# Nanobody design against Tibeticola FliJ

The target was the flagellar protein FliJ from Tibeticola.

Target sequence: MTSATAILRRAATFEKLRADADAEQQRLARLLKAHQDTASDARRKLEQLQVYRAEYLERMRALEAQPGRWGEVRGMRAFLLRLDEAIRAQEAEVDRTRAAVDQATGAWTQARQRVMAFDQLSERQREELRALAVQEGRRELQEWSALAATGDGSLSRPAPL

Starting nanobody, numbered sequentially: QVQLQESGGGLVQAGGSLRLSCAASGRTDGISVMAWFRQTPGKEREFVAAIILELGLALYADSVKGRLTISRGNAKNTVSLQMNVLKPDDTAVYYCAAMDISGDRLEFYWGQGTQVTVSS

A model of the two together, with the target as the first chain:
């Protein structure tokens, strides 16, 4: 039995491939979310560092105006230099995490396209089955018509599909 | 007011290790940074390390990177300085400091210092 059996085998194959692709899409969606959360945290940390820097700079100016405090001013300037280094490192981290989100988005998009492709292929097989059922219904209608032409008026109409 | 108490200083051979601790008490709500400074006779106080408490972000002077580690302690408002591969040049009085920026002005608090001596 080649036609209907072949269609059913292809439909089963495409549905298995779609299910596998769907599982991979869901895995990649979880990874994408994790990368998005990491990127959001990195941006938040950068904002916090920038606020700290601004607040320390403002207060350092007030400290500089006070005589006898220049040991503390020198210590604060050393701290601010290291804070500026940390801010530049955090800016690079924000860029790295954004790139990771972009890559994960691309992978997720490709996986979604595979799910959609296999779903379409599976639907194509289901359409072929419906076409065969219509064709079988037309043969049955022709048989009923031939039997009615021989004088058997008790024939039931075939059900439409 | 904030009071800072250092501990853990002492005498150690070159290549050895020490762990300093500092505990803050009093009105500690607004402390945003805790730090370590050190001073040798005839020199100005030198920045060693700091930690931004809310972020857990550690910052170091170049002279101590890779040998010294600042971390938050398990106890509230406590920091420690793990000092490894100590050199005679690390001999100094180590001061804990706390910085409070919650008001309009910077409040800077100092501990009394703890002596670290590294022998050849």
């Amino acid at each position: 039995m080649t036609s209907a059996t072949a269609i059913l085998r292809r439909a089963a194959t495409f549905e298995k491939l779609r299910a596998d692709a769907d599982a991979e899409q869901q895995r990649l969606a979880r990874l994408l979310k994790a990368h998005q959360d990491t990127a959001s945290d990195a941006r938040r940390k950068l904002e916090q560092l920038q606020v700290y820097r601004a607040e320390y700079l403002e207060r350092m100016r007030a400290l500089e105006a006070q005589p006898g405090r220049w040991g503390e001013v020198r210590g604060m300037r050393a701290f601010l230099l290291r804070l500026d280094e940390a801010i530049r490192a955090q800016e690079a981290e924000v860029d790295r995490t954004r790139a990771a989100v972009d890559q994960a988005t691309g992978a997720w998009t490709q996986a979604r396209q595979r799910v959609m492709a296999f779903d379409q292929l599976s639907e194509r097989q289901r359409e072929e089955l419906r076409a065969l059922a219509v064709q079988e219904g037309r043969r049955e209608l022709q048989e009923w018509s031939a039997l009615a032409a021989t004088g058997d008026g008790s024939l039931s109409r075939p059900a439409p599909l | 007011q904030v009071q800072l108490q250092e501990s853990g200083g002492g005498l150690v051979q070159a290549g050895g290790s020490l762990r300093l601790s500092c505990a803050a008490s009093g009105r500690t709500d607004g402390i945003s940074v805790m730090a370590w400074f050190r001073q040798t006779p005839g020199k100005e106080r030198e920045f060693v390390a700091a930690i931004i408490l809310e972020l857990g972000l550690a910052l170091y002077a170049d002279s101590v990177k890779g040998r010294l580690t600042i971390s938050r302690g398990n106890a509230k408002n406590t920091v420690s300085l793990q000092m490894n591969v100590l050199k005679p040049d690390d001999t100094a009085v180590y001061y804990c400091a706390a910085m409070d920026i919650s008001g309009d002005r910077l409040e800077f608090y100092w501990g009394q210092g703890t002596q670290v001596t590294v022998s050849s």

All structures and binding effects here were computed, not measured, and may be mistaken.

Candidate 1. Asp104→Tyr/Leu106→Asp changed the binder's CDR3, where Asp104 grazed target Arg59 and Leu106 packed against target Arg59 and Met76. Per the model, binding moved downward from the starting design, which remained the current lead. No reliable pose emerged. A carboxylate may have suited Met76 poorly, but either mutation could have been responsible.

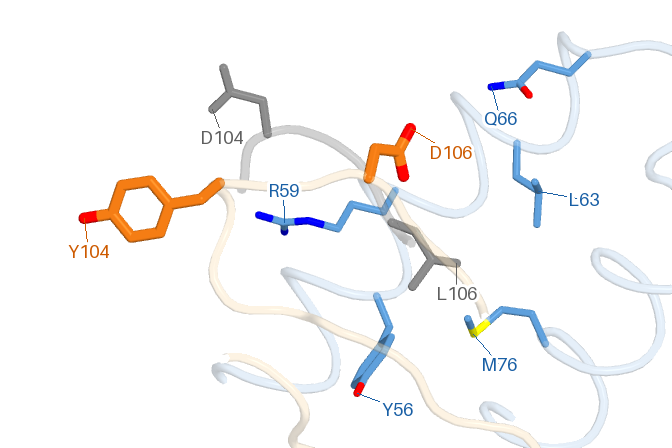
Asp104→Tyr/Leu106→Asp overlaid on the earlier pose near target Arg59 and Met76, with old side chains gray, new ones orange and target residues blue. The close-ups each come from a single predicted structure, whose polar contacts are dashed; the text counts only contacts that most of the models share.

Candidate 2. Glu54→Asp shortened a CDR2 side chain that hydrogen-bonded to target Tyr52. The variant showed a predicted loss in affinity and was dropped. Its placement was uncertain, leaving no contacts to explain why the shorter acid fared worse in this setting.

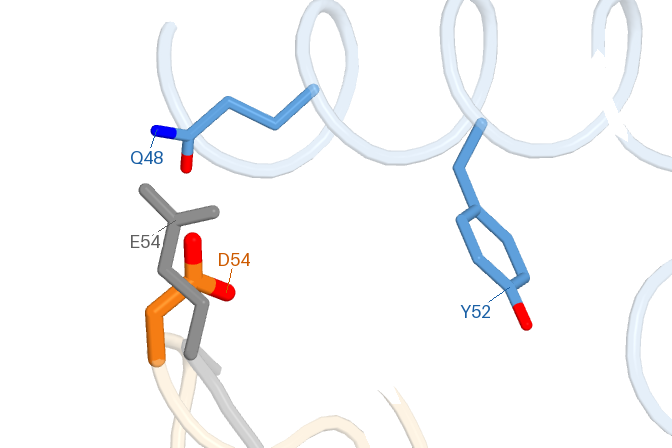
Glu54→Asp beside target Gln48 and Tyr52.

Candidate 3. Leu106→Lys put a positive charge in place of the CDR3 leucine lying against target Arg59 and Met76. Introducing it was predicted to lower binding sharply, and the current lead stood. The complex could not be modelled with confidence. Lysine probably gave up nonpolar packing while bringing a like charge near Arg59.

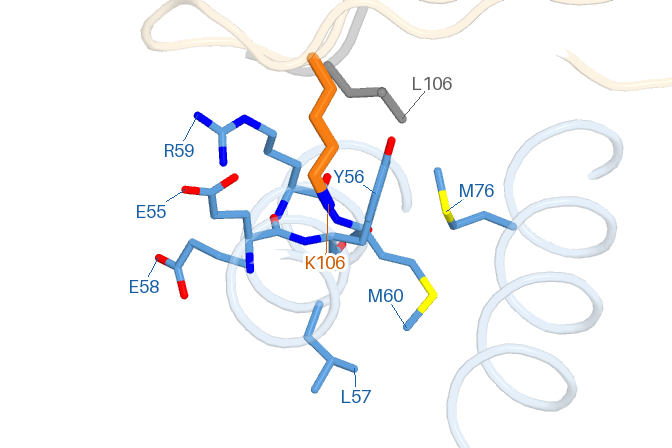
Leu106→Lys overlaid on the earlier pose, near target Tyr56, Arg59 and Met76.

Candidate 4. Ser32→Arg/Leu106→Arg replaced the same leucine along with a CDR1 serine that hydrogen-bonded to target Tyr56. Modelled binding fell far below the current lead, and both mutations were discarded. No dependable pose was found. Arg106 plausibly shared lysine's problem, though its effect could not be separated from that of Arg32.

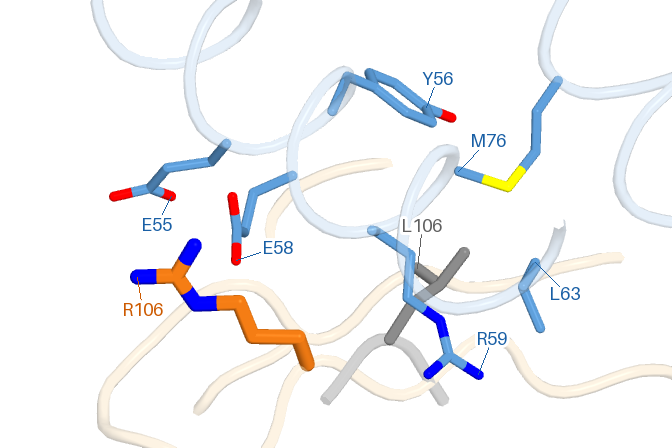
Leu106→Arg with target Tyr56, Arg59 and Met76.

Candidate 5. Leu59→Ala/Gly103→Asp altered a CDR2 leucine resting on target Phe79, Arg82 and Leu83, and a CDR3 glycine whose backbone hydrogen-bonded to target Arg59. The pair brought a computed loss in affinity and was not kept. The binding geometry was unresolved. Alanine may have left a cavity, or aspartate may have restricted the loop's backbone.

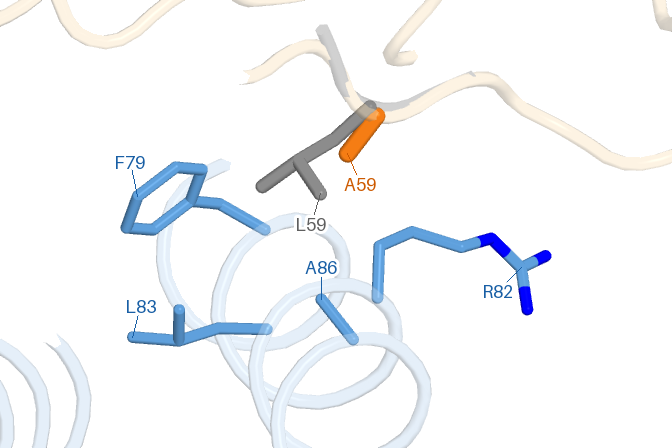
Leu59→Ala overlaid on the earlier pose, facing target Phe79, Arg82 and Leu83.

Candidate 6. Ile52→Met/Leu106→Gln changed the CDR2 residue packed against target Tyr52 and the CDR3 contact with target Arg59 and Met76. Together they were expected to weaken binding greatly, so the current lead stayed. There was no trustworthy pose. Glutamine is uncharged, which hinted that polarity alone was unwelcome at binder position 106, although the flexible methionine may also have contributed.

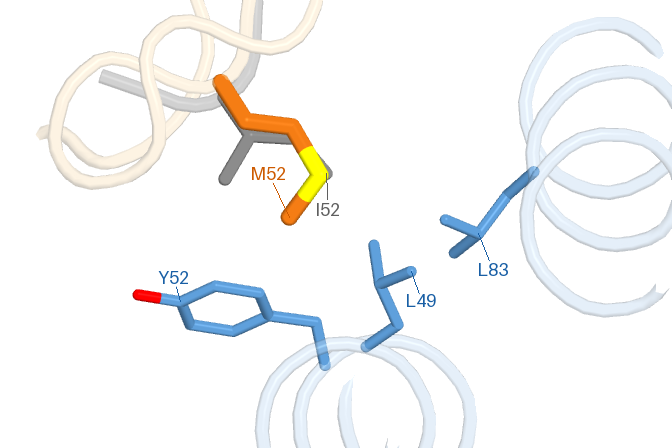
Ile52→Met among target Leu49, Tyr52 and Leu83.

Candidate 7. Glu54→Leu/Leu106→Glu removed the binder's hydrogen-bonding partner for target Tyr52 and placed an acid at the contact with target Arg59 and Met76. In the model, binding dropped steeply, and the pair was rejected. No convincing complex formed. Any attraction between Glu106 and Arg59 apparently failed to offset the combined changes.

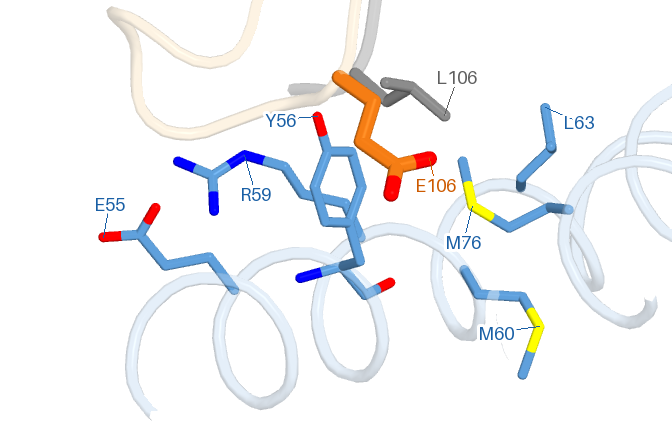
Leu106→Glu overlaid on the earlier pose, near target Arg59 and Met76.

Candidate 8. Leu57→Ser put a small polar residue where the binder's CDR2 packed against target Leu49. The result was a large predicted loss in affinity, leaving the current lead unchanged. The pose was unreliable, but serine plausibly offered too little nonpolar surface to cover Leu49.

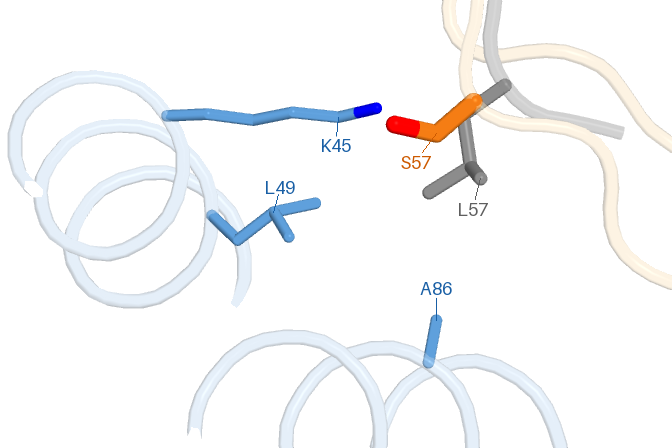
Leu57→Ser near target Lys45, Leu49 and Ala86.

Candidate 9. Ser32→Arg/Leu59→Ile replaced the serine bonded to target Tyr56 and reshaped the leucine on target Phe79, Arg82 and Leu83. Introducing both lowered computed binding, and neither was retained. The model settled on no clear pose. Arginine's bulk or isoleucine's branching near the backbone could each have disturbed the fit.

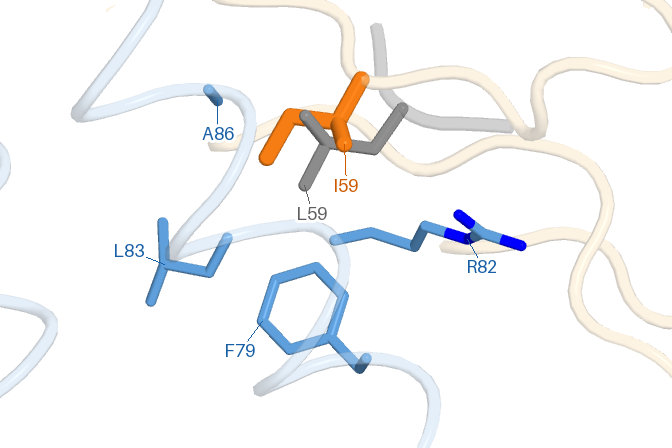
Leu59→Ile against target Phe79, Arg82 and Leu83.

Candidate 10. Ser32→Asn/Leu57→Thr changed the binder residues that hydrogen-bonded to target Tyr56 and packed against target Leu49, respectively. Per the model, binding moved upward, and this became the current lead. Asn32 lay against target Tyr52, without the bond to Tyr56, while Thr57 still met Leu49. Threonine's methyl group may have preserved a contact that serine could not, but neither mutation was tested alone.

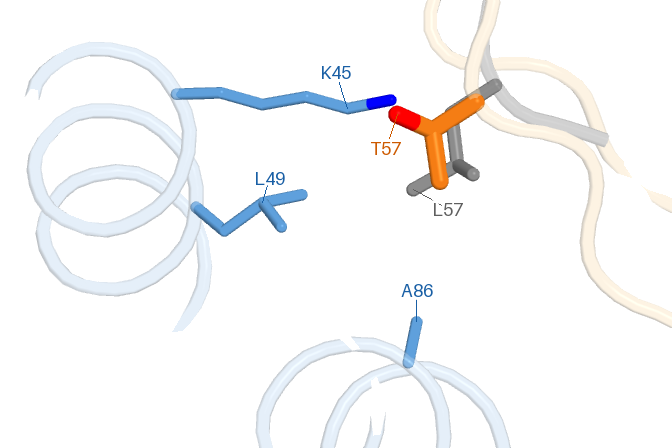
Leu57→Thr near target Lys45, Leu49 and Ala86.

Candidate 11. Ala50→Val enlarged a CDR2 residue packed against target Phe79. The variant showed a large predicted loss in affinity relative to the new lead and was set aside. No credible pose remained. The space against the ring probably had no room for valine's extra methyl groups.

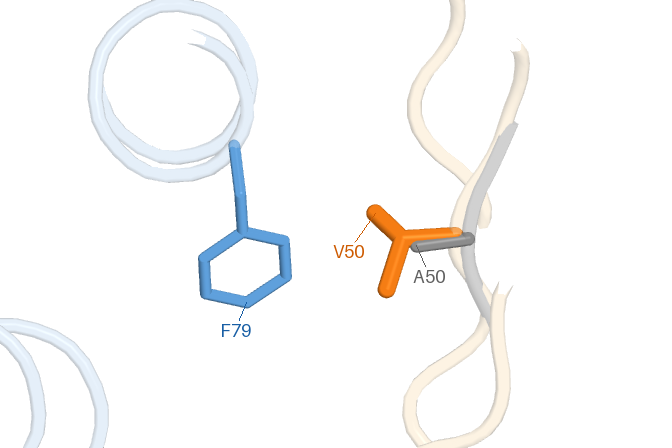
Ala50→Val overlaid on the earlier pose beside target Phe79.

Candidate 12. Ala50→Val/Arg105→Lys combined that mutation at the Phe79 contact with a conservative change to a CDR3 arginine that only brushed target Arg59. The combination was predicted to reduce binding severely and was dropped. Placement was again uncertain. Valine alone had sufficed for a large loss, so little could be learned about the lysine.

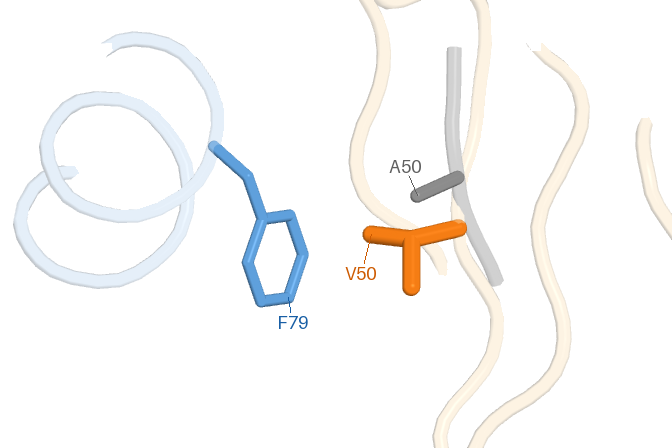
Ala50→Val next to target Phe79.

Candidate 13. Leu106→Pro replaced the CDR3 leucine, which in the current lead rested on target Tyr56 and Met76. Modelled binding moved far downward, and leucine was kept. No firm pose was obtained. Proline is largely nonpolar but short and rigid, suggesting that this position needed leucine's reach or backbone freedom as well as its hydrophobicity.

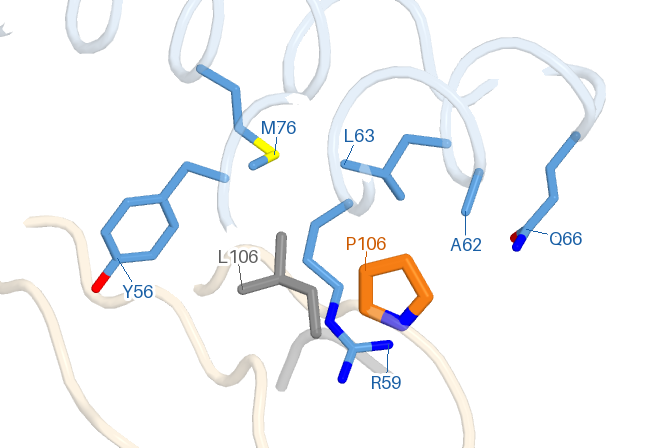
Leu106→Pro near target Tyr56, Arg59 and Met76.

Candidate 14. Phe108→Leu trimmed a CDR3 residue packed against target Glu72 and Met76. The variant gave a computed gain in affinity and took over as the current lead. Leu108 kept the Glu72 contact but lost Met76, while binder Asn32 gained a hydrogen bond to target Tyr56. The smaller side chain may have let the nanobody settle better, though the local contacts did not explain the gain.

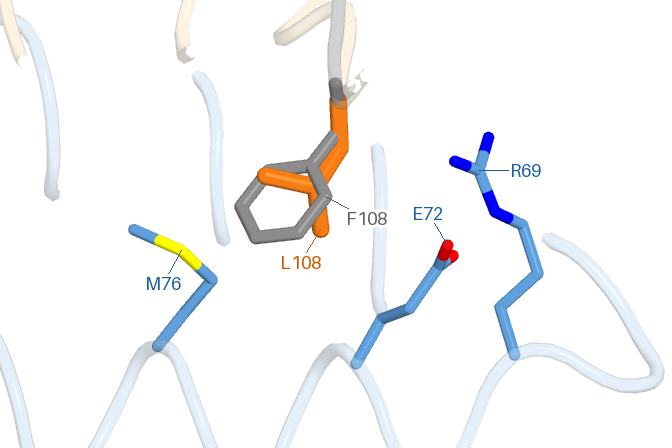
Phe108→Leu with target Arg69, Glu72 and Met76.

Candidate 15. Glu54→Asp/Met99→Phe changed the CDR2 acid bonded to target Tyr52 and a CDR3 methionine lying on target Tyr56 and Met76. Introducing them was predicted to raise binding, and both were carried forward. Asp54 kept the hydrogen bond and also packed against Tyr52. Phe99 retained methionine's contacts and reached target Phe79, and binder Leu108 now touched Met76. Fuller packing of this aromatic patch was a plausible cause, since Glu54→Asp alone had fared worse earlier. That was a different background, however, so the credit remained uncertain.

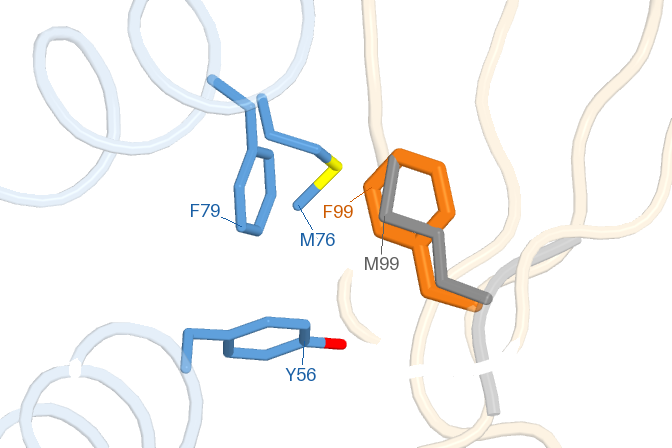
Met99→Phe among target Tyr56, Met76 and Phe79.

Candidate 16. Phe99→His/Gly103→Ala altered the binder ring packed against target Tyr56, Met76 and Phe79, and the glycine whose backbone bonded to target Arg59. Per the model, binding fell a long way, and the current lead was retained. His99 packed against Tyr56 and hydrogen-bonded to it but lost Met76 and Phe79. Ala103 preserved the backbone bond. Binder Ile101 shifted its packing from target Arg59 to Tyr52, and binder Leu106 picked up Arg59. The smaller, polar ring probably filled the patch poorly, although alanine may also have strained the loop.

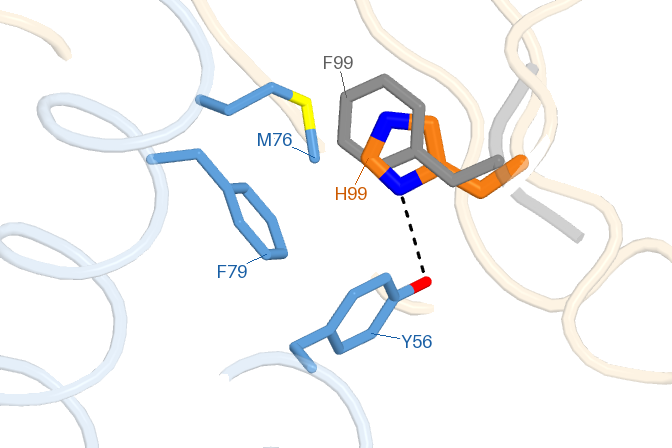
Phe99→His among target Tyr56, Met76 and Phe79.

Candidate 17. Thr57→Leu/Arg105→Ala restored the original CDR2 leucine and shortened the CDR3 arginine. By then Thr57 only skimmed target Lys45, Leu49 and Ala86, and Arg105 grazed target Arg59. The variant showed a predicted loss in affinity and was not adopted. Leu57 packed against Leu49, and Ala105 lightly touched target Arg59 and Ala62. Binder Leu106 gained packing on Arg59, while binder Asn32 lost its packing on target Tyr56. That loss may have mattered, but the contacts gave no clear explanation.

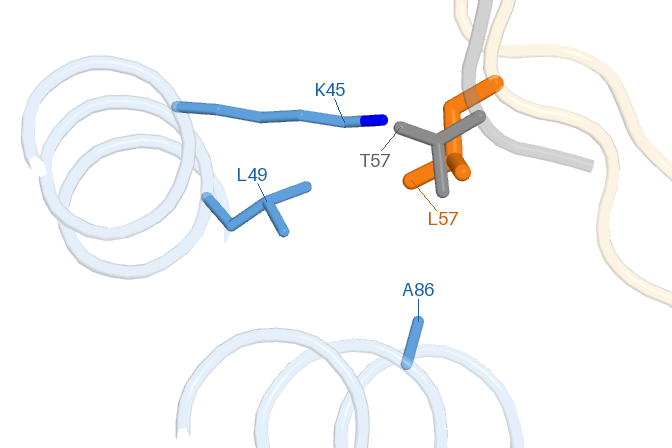
Thr57→Leu near target Lys45, Leu49 and Ala86.

The best design was candidate 15, carrying Ser32→Asn/Glu54→Asp/Leu57→Thr/Met99→Phe/Phe108→Leu. Its interface was modelled with confidence, and its predicted binding was far better than the starting design's.

Final sequence: QVQLQESGGGLVQAGGSLRLSCAASGRTDGINVMAWFRQTPGKEREFVAAIILDLGTALYADSVKGRLTISRGNAKNTVSLQMNVLKPDDTAVYYCAAFDISGDRLELYWGQGTQVTVSS

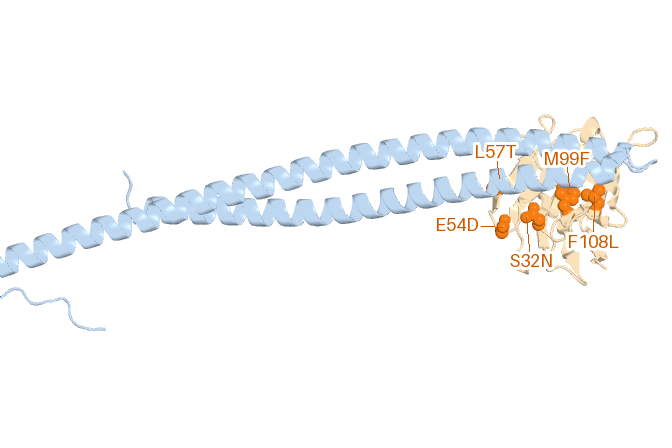
The final complex, with the target pale blue, the binder pale orange and side chains differing from the start shown as orange spheres.

Overall, the predictions favored close nonpolar packing on the target's helical face around Tyr56, Met76 and Phe79. The binder covered it with Val33, Phe47, a small Ala50, an aromatic Phe99 and Leu106, with Leu108 preferred to phenylalanine at the edge. Binder Leu59 extended the packing to target Arg82 and Leu83. Around target Tyr52, the favored design combined hydrophobic Ile52 and Leu55 with short hydrogen-bonding side chains, Asn32 and Asp54.

Target Arg59 was held by the backbones of binder Ile101 and Gly103. Framework residues, never varied, supplied salt bridges from binder Glu44, Asp62 and Lys65 to target Arg74, Arg82 and Glu85, respectively.

The predictions argued most clearly against lysine or proline at binder position 106, valine at 50 and serine at 57. Other charged or polar residues at 106, arginine at 32, histidine at 99 and replacements for Leu59 or Gly103 also fared poorly, but only in paired mutations, so those warnings were less certain.